# Fitting a nanobody to a DinB family protein

This site on a DinB family protein poses a mixed chemical problem. Helical histidines and scattered charges need polar partners if they are buried, while methionines, a tryptophan and flat, glycine-rich stretches of helix offer surface for packing. A nanobody has to accommodate both within a small area.

Target: MTNEPDRIIVQNRIDFVTGAVRRYVDDVDAVARLGVRAGELLEGRRAAALHAEPAEGEWSASRTLGHMIAYLRALQDQVTRMAWMTDPVLPVVDDEAEAERNAWTSQEPEQLLASLTGEVEAIEELLKYLPDSSWGRAGLHPMMGRRSIIQQVRGAVGHLDGHLDQVESALAAQGR

Starting nanobody: EVQLVESGGGLVQAGGSLRLSCVASGIQKMYNDDAWYRQPPGNERDWVATIIWIETNAADSVKGRFTVSRDNAKNTLYLQMNSLEPEDTATYYCWDQPKHIWGQGTLVTVSS

Predicted complex (target, then binder):
Amino acid sequence: MTNEPDRIIVQNRIDFVTGAVRRYVDDVDAVARLGVRAGELLEGRRAAALHAEPAEGEWSASRTLGHMIAYLRALQDQVTRMAWMTDPVLPVVDDEAEAERNAWTSQEPEQLLASLTGEVEAIEELLKYLPDSSWGRAGLHPMMGRRSIIQQVRGAVGHLDGHLDQVESALAAQGR
Amino acid sequence: EVQLVESGGGLVQAGGSLRLSCVASGIQKMYNDDAWYRQPPGNERDWVATIIWIETNAADSVKGRFTVSRDNAKNTLYLQMNSLEPEDTATYYCWDQPKHIWGQGTLVTVSS
């Protein structure tokens, strides 16, 4: 299934208004904290601990981190589309395809952390310079229906923070 | 070889309630990016409701009447359907986004 928008009509958009009140600073900061928390969880961890599945059929810490990386990449695309397009169809993650392409469970902890923090920083930069008026722009999410940038950012923070809880649990099962 | 199995469908009178369940086979976990879709007779499959971690949303046509939830201990996704209308007649499917798989479906028939 592709999530490409069928009807992209690019119009003259006013993308950023300098001097606008920064109403969503707390939401941008919440995104940034995901990277900080991931760094704290991975501090001193060995690859074997990240790759071990805590139980049969459960994702390892590295598989979960890979999902988060892919999710952040999709979020960046979603926000970009909503900022520049009218009611775009929003791309979502195909986790099995991304796992095959990236081989998350074969990567070193430093590679995974660098990828995750790089995506967090990319999203942070995108959001930091969005005008407040853009945060209400919306798209069509295949699984959540009509969603605004506000909703997607806040939802992503909660979702990914939950996955960091999952990472923490998987690592605790392995010891230090 | 993971399978999603829906249950709880059946015949119900308008105004009634049903609770659908969806469970992954074996010990496989659903990772909380899950949705319900439905296919009315002779029509395309439509989105019904989604849960992503703790956040939920539902289609406007069912909002306020249908609630999606999950029980992690039982590895089960639920759809509570209240105030059912004949227009809700459809085969209901669960979808697990991370594994990219559909269930087999469970038929719900709402009689007037």

Numbering is sequential along each chain and follows no antibody scheme. All structures and binding changes here are computed by a model, not measured. Each step makes replacements in the binder, starting from the best design so far.

## Y31A, W53V and Q97Y

Should I expect Y31A, W53V and Q97Y to boost binding?

Prediction: No, expect a large decline. In the starting binder, Y31 in CDR1 lies against target E58, W59 and Q166, W53 in CDR2 covers target G158, H159 and G162, and Q97 in CDR3 hydrogen-bonds to the backbone of target V93. The variant cannot be placed reliably. Losing two aromatic surfaces could explain this, as could the added bulk at 97. The starting design stays.

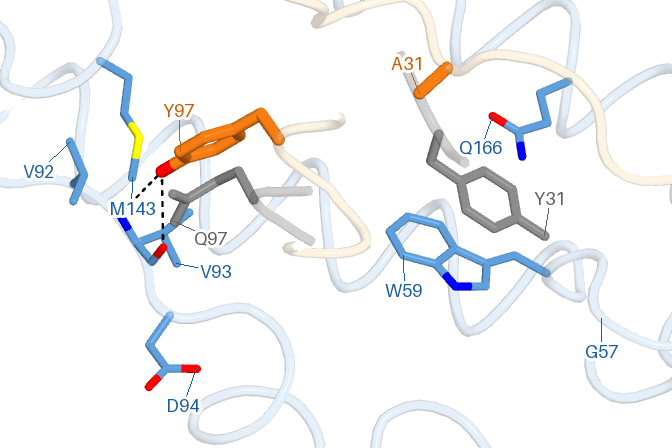
Q97Y and Y31A near target W59, V93 and M143, with old side chains gray, new ones orange and target residues blue. Only one of the repeated predictions is pictured each time, with dashes for its possible hydrogen bonds; some don't hold up in repeat predictions, and the text doesn't count them.

## I52Q, E55D and P98A

Do I52Q, E55D and P98A leave the binder's affinity intact?

Prediction: No, modelled affinity actually increases. In CDR2, Q52 keeps isoleucine's contacts with target M144 and H159 and adds a hydrogen bond to that histidine. The shorter D55 retains the salt bridge to target R147 and meets G155 in place of M144. In CDR3, A98 still touches target W59 but leaves D95. Binder W53 and I54 also gain helix contacts, so a closer CDR2 fit may be responsible. All three replacements carry forward.

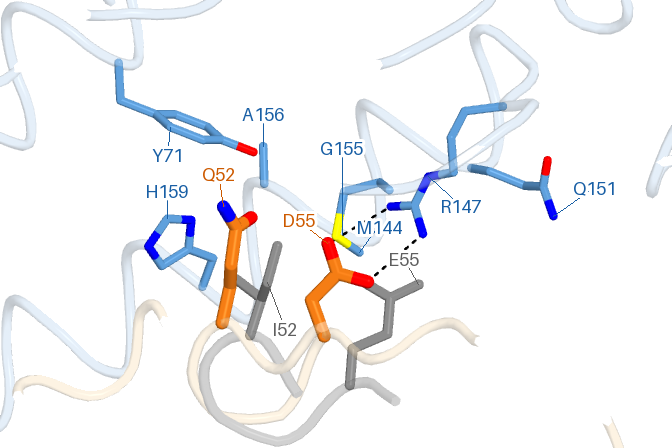
I52Q and E55D beside target M144, R147, G155 and H159.

## D33Y and D55N

What is the expected binding outcome of D33Y and D55N?

Prediction: Probably greatly diminished binding. Binder D33 in CDR1 hydrogen-bonds to target H67 and H159, although it sits near the like charge of target D95. Tyrosine removes that repulsion but may crowd the histidines, and the neutral N55 cannot form a salt bridge with target R147. No dependable complex emerges, and the pair is dropped.

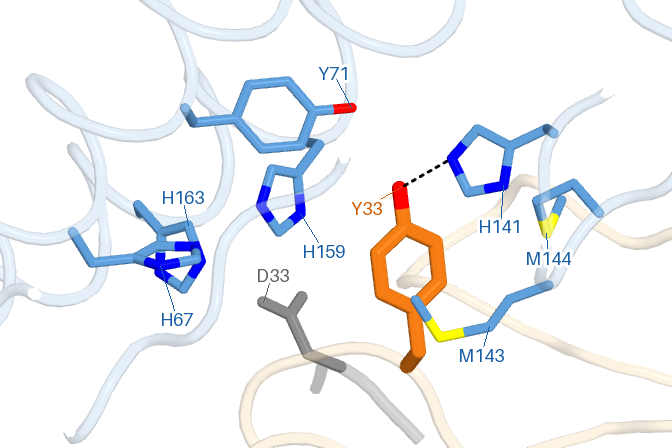
D33Y among target H67, H159 and H163.

## W53I and N57Q

Should I expect W53I and N57Q to boost binding?

Prediction: No, expect a steep decline. Binder I53 still touches target H159, G162 and H163, but lacks tryptophan's reach to Q166 and its hydrogen bond to H163. Also in CDR2, the longer Q57 trades a hydrogen bond to the target M144 backbone for contact with R147. Binder Q52 loses its bond to target H159 too, suggesting a loosened loop. Neither replacement is kept.

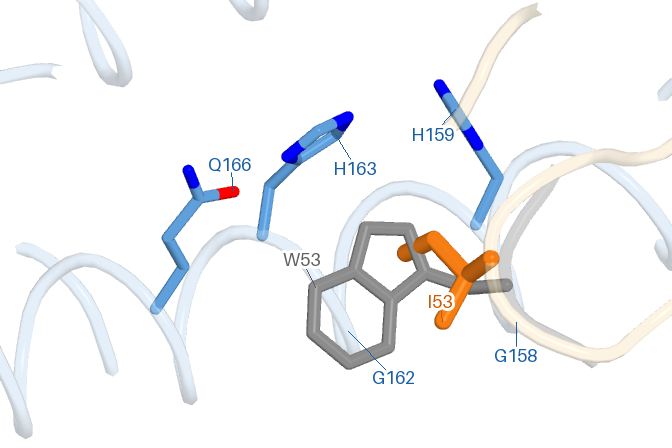
W53I against target H159, G162, H163 and Q166.

## D55V, A59Q and W95L

Do D55V, A59Q and W95L leave affinity intact?

Prediction: No, computed affinity drops sharply. Valine cannot pair with target R147 as binder D55 does. Binder A59 in CDR2 has no consistent target partner and W95 in CDR3 only grazes target M143, though changing them could disturb the nanobody itself. Without a trustworthy pose these causes remain guesses, and the best design so far stands.

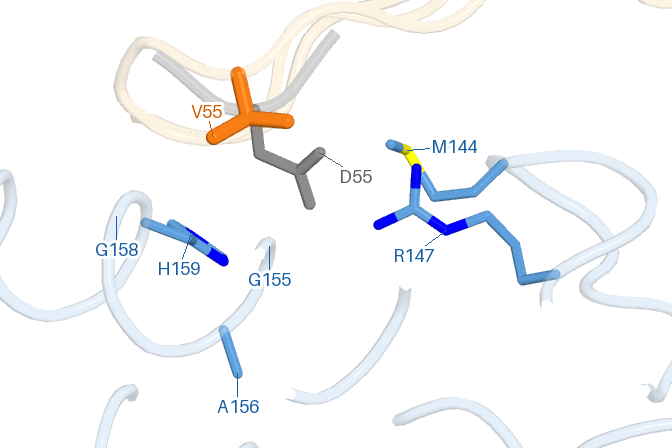
D55V laid onto the earlier design's pose, near target R147 and G155.

## Y31N and T56A

What binding outcome is expected from Y31N and T56A?

Prediction: Probably much improved binding. Binder Y31 rests on target E58 and W59 and hydrogen-bonds to the backbone of G57 and W59. The smaller N31 keeps the W59 contact and bonds to target Q166 instead. Position 56 in CDR2 only brushes target M144 and R147, before and after. A compact amide may suit this spot better, but the step does not separate the two replacements, and some contacts elsewhere disappear, including binder Y37's bond to the target P142 backbone. Both carry forward.

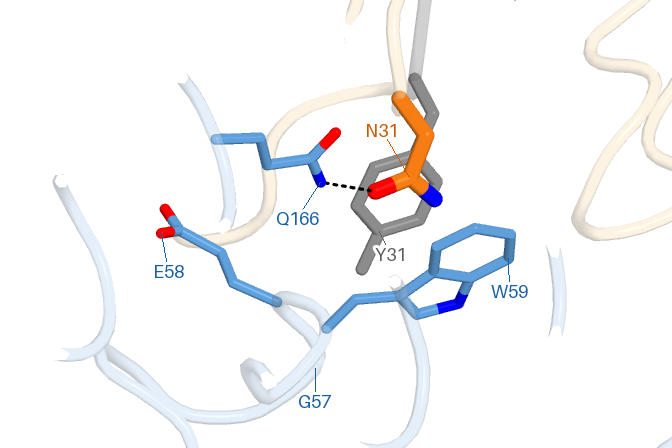
Y31N with target G57, E58, W59 and Q166.

## D33G and N57D

Should I expect D33G and N57D to strengthen binding?

Prediction: No, expect a major decline. Binder D33 now hydrogen-bonds to target H67, H159 and H163, and glycine has no side chain to do so. Binder N57 bonds to the backbone of target M144, where aspartate, lacking the amide's donor group, may be a poor substitute. The model finds no convincing placement, and both replacements are discarded.

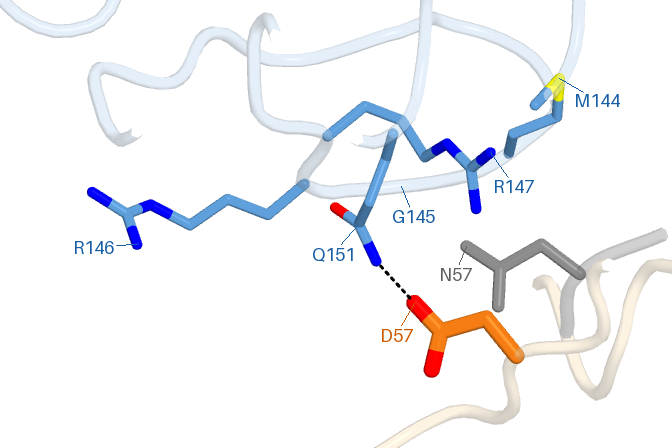
N57D beside target M144, G145 and R147.

## I27L and A35P

Does affinity stay intact with I27L and A35P?

Prediction: No, expected affinity falls a long way. In CDR1, I27 only skims target E56 and A35 has no lasting target contact, so the contacts do not explain why the variant lacks a reliable pose. Proline restricts the backbone and removes a hydrogen-bond donor, which might upset the nanobody's fold. The pair is set aside.

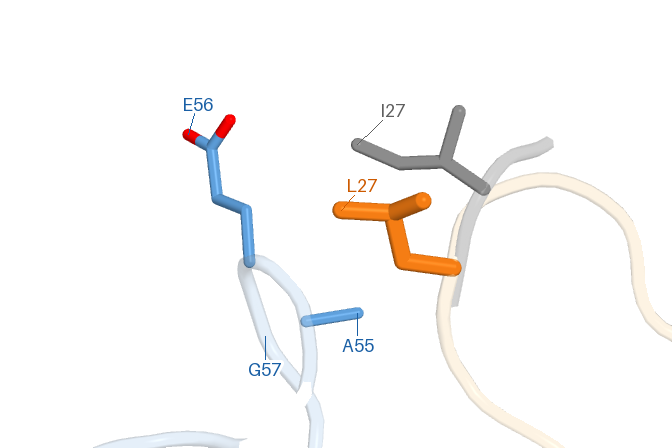
I27L laid onto the earlier design's pose, near target A55, E56 and G57.

## A35E, I54L and A56P

What is the expected binding outcome of A35E, I54L and A56P?

Prediction: Probably far weaker binding. Of these binder residues, only I54 in CDR2 makes steady contact, against target G158. The variant has no credible docking. Leucine may fit the helix differently, proline may distort CDR2, or a charge at 35 may destabilize the fold. None is retained.

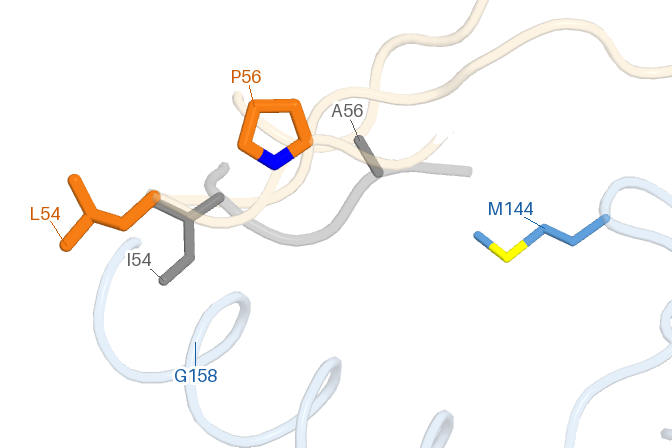
A56P and I54L with target M144 and G158.

## D55H and W95M

Should I expect a boost from D55H and W95M?

Prediction: No, expect a large decline. Binder H55 gives up the salt bridge to target R147 and instead touches G162 and hydrogen-bonds to D165, while binder M95 settles against target M143. The nanobody shifts, breaking the bonds from its N31 to target Q166 and from its W47 to the target M143 backbone. The new contacts apparently cannot compensate, and the best design so far is unchanged.

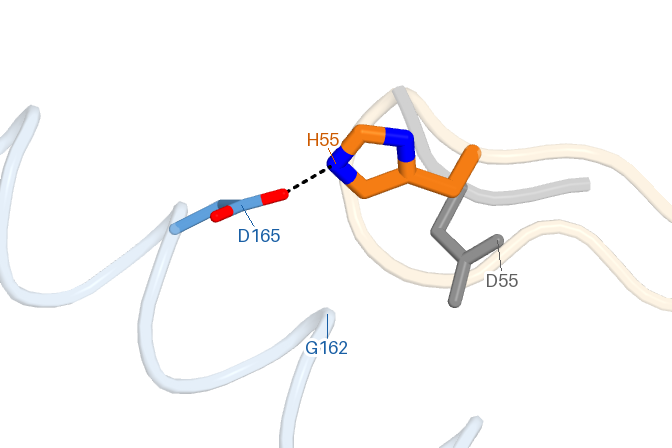
D55H near target G162 and D165, with the old binder laid onto the new pose.

## Q28N and K29V

Do Q28N and K29V leave the binder's affinity intact?

Prediction: No, modelled affinity drops. In CDR1, Q28 lies against target E56 and G57, whereas N28 makes a backbone-to-backbone bond with G57. Binder V29 loses lysine's contact with target E58. Despite some gains elsewhere, binder D33 loses its bonds to target H67 and H159, so the cost may be partly indirect. Neither replacement stays.

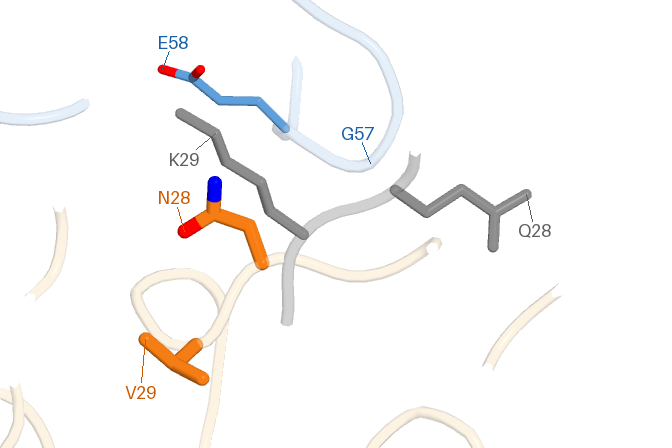
Q28N and K29V near target G57 and E58, with the old binder laid onto the new pose.

## Q52F and W53A

What should happen to binding with Q52F and W53A?

Prediction: Probably severely diminished binding. Binder Q52 hydrogen-bonds to target H159, and binder W53 spans the target helix from H159 to Q166, bonding to H163. Neither new side chain can make those bonds, and alanine covers little surface, which may be why no reliable complex is found. Both are left behind.

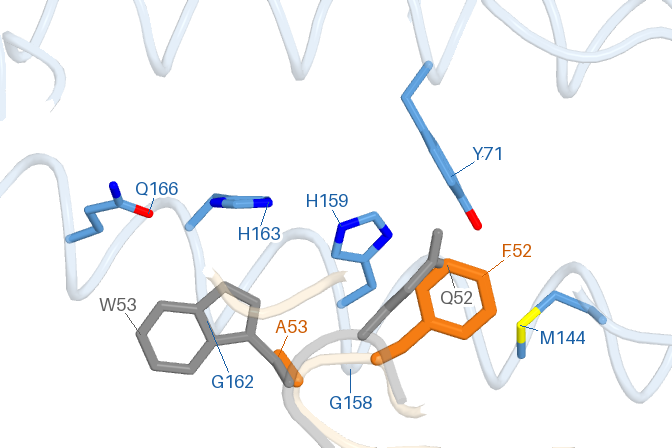
W53A and Q52F laid onto the earlier design's pose, by target H159, G162 and H163.

## I27K and D55N

Should I expect I27K and D55N to boost binding?

Prediction: No, expect a sharp decline. Lysine brings a positive charge to a binder position that lightly touches target E56, while asparagine keeps the shape of binder D55 without its charge. The variant's placement is uncertain. Losing the salt bridge to target R147 is a plausible cause, consistent with the other replacements of D55. The pair is not adopted.

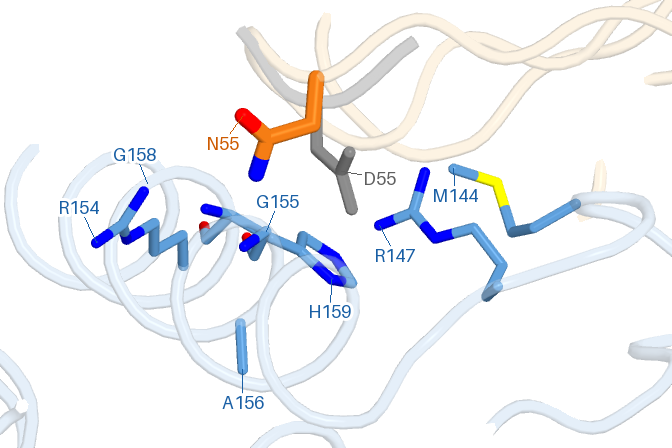
D55N laid onto the earlier design's pose, near target R147 and G155.

## I27L and A98P

Do I27L and A98P leave affinity intact?

Prediction: Yes, computed affinity is about the same. Binder L27 sits more fully against target E56, and the restored P98 touches target D95 as well as W59. These extra contacts bring no clear gain, so the best design so far remains. Tolerance of I27L here suggests that A35P is the more damaging member of that earlier pair.

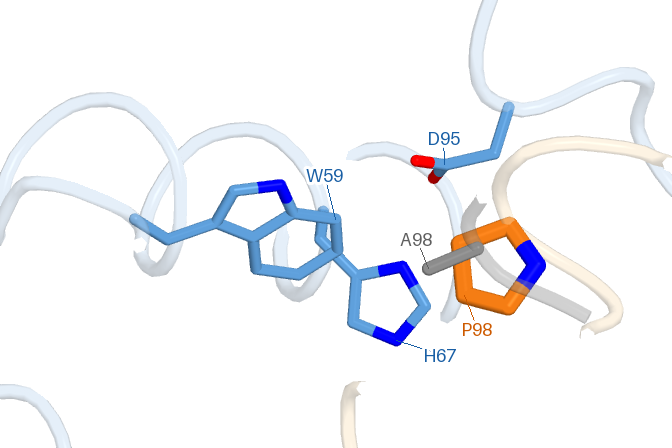
A98P with target W59, H67 and D95.

## D33G and W53Y

What is the expected binding outcome of D33G and W53Y?

Prediction: Probably greatly diminished binding. Glycine removes the binder carboxylate that engages target H67, H159 and H163. Tyrosine keeps position 53 aromatic but may not reproduce the indole's coverage or its bond to target H163. No secure pose results, and neither replacement is kept.

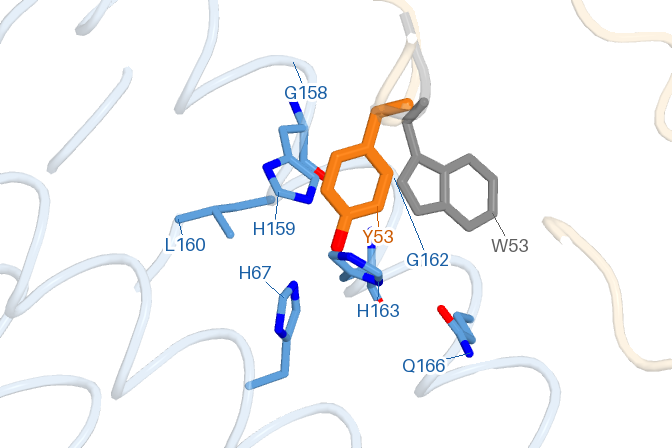
W53Y laid onto the earlier design's pose, against target H159, G162, H163 and Q166.

## What does this target want from a binder?

The best design overall carries Y31N, I52Q, E55D, T56A and P98A. It is predicted to bind far better than the start, with a confidently modelled interface.

Final nanobody: EVQLVESGGGLVQAGGSLRLSCVASGIQKMNNDDAWYRQPPGNERDWVATIQWIDANAADSVKGRFTVSRDNAKNTLYLQMNSLEPEDTATYYCWDQAKHIWGQGTLVTVSS

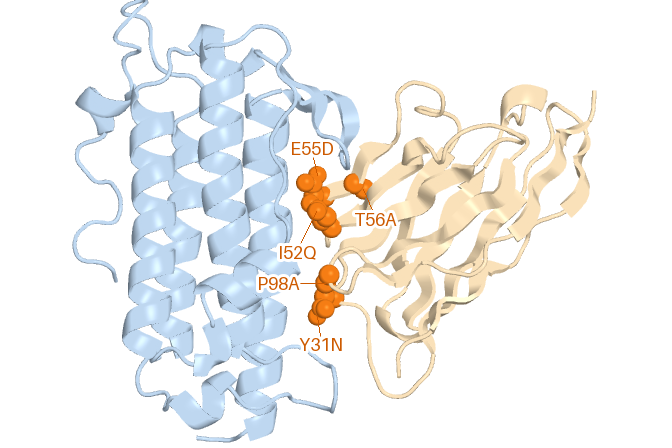
The whole final complex, with the target pale blue, the binder pale orange and side chains that differ from the start as orange spheres.

The predictions favor polar partners for the target's histidines: a binder aspartate at 33, a glutamine at 52, and a tryptophan at 53 that both covers the helix and hydrogen-bonds to it. They also favor a short acid at binder position 55 facing target R147, and a small amide at 31 reaching target Q166. Binder W47, T50 and N57 hold the target backbone at M143 and M144, while binder Q28 and K29 line the acidic target loop from E56 to E58. Binder position 98 appears to accept alanine or proline against target W59.

The predictions argue against removing the acids at binder positions 33 and 55, shrinking W53, or putting proline at 35 or 56. Because every step combines replacements, these preferences are inferences from groups of changes, best supported at 33, 53 and 55, where the pattern recurs.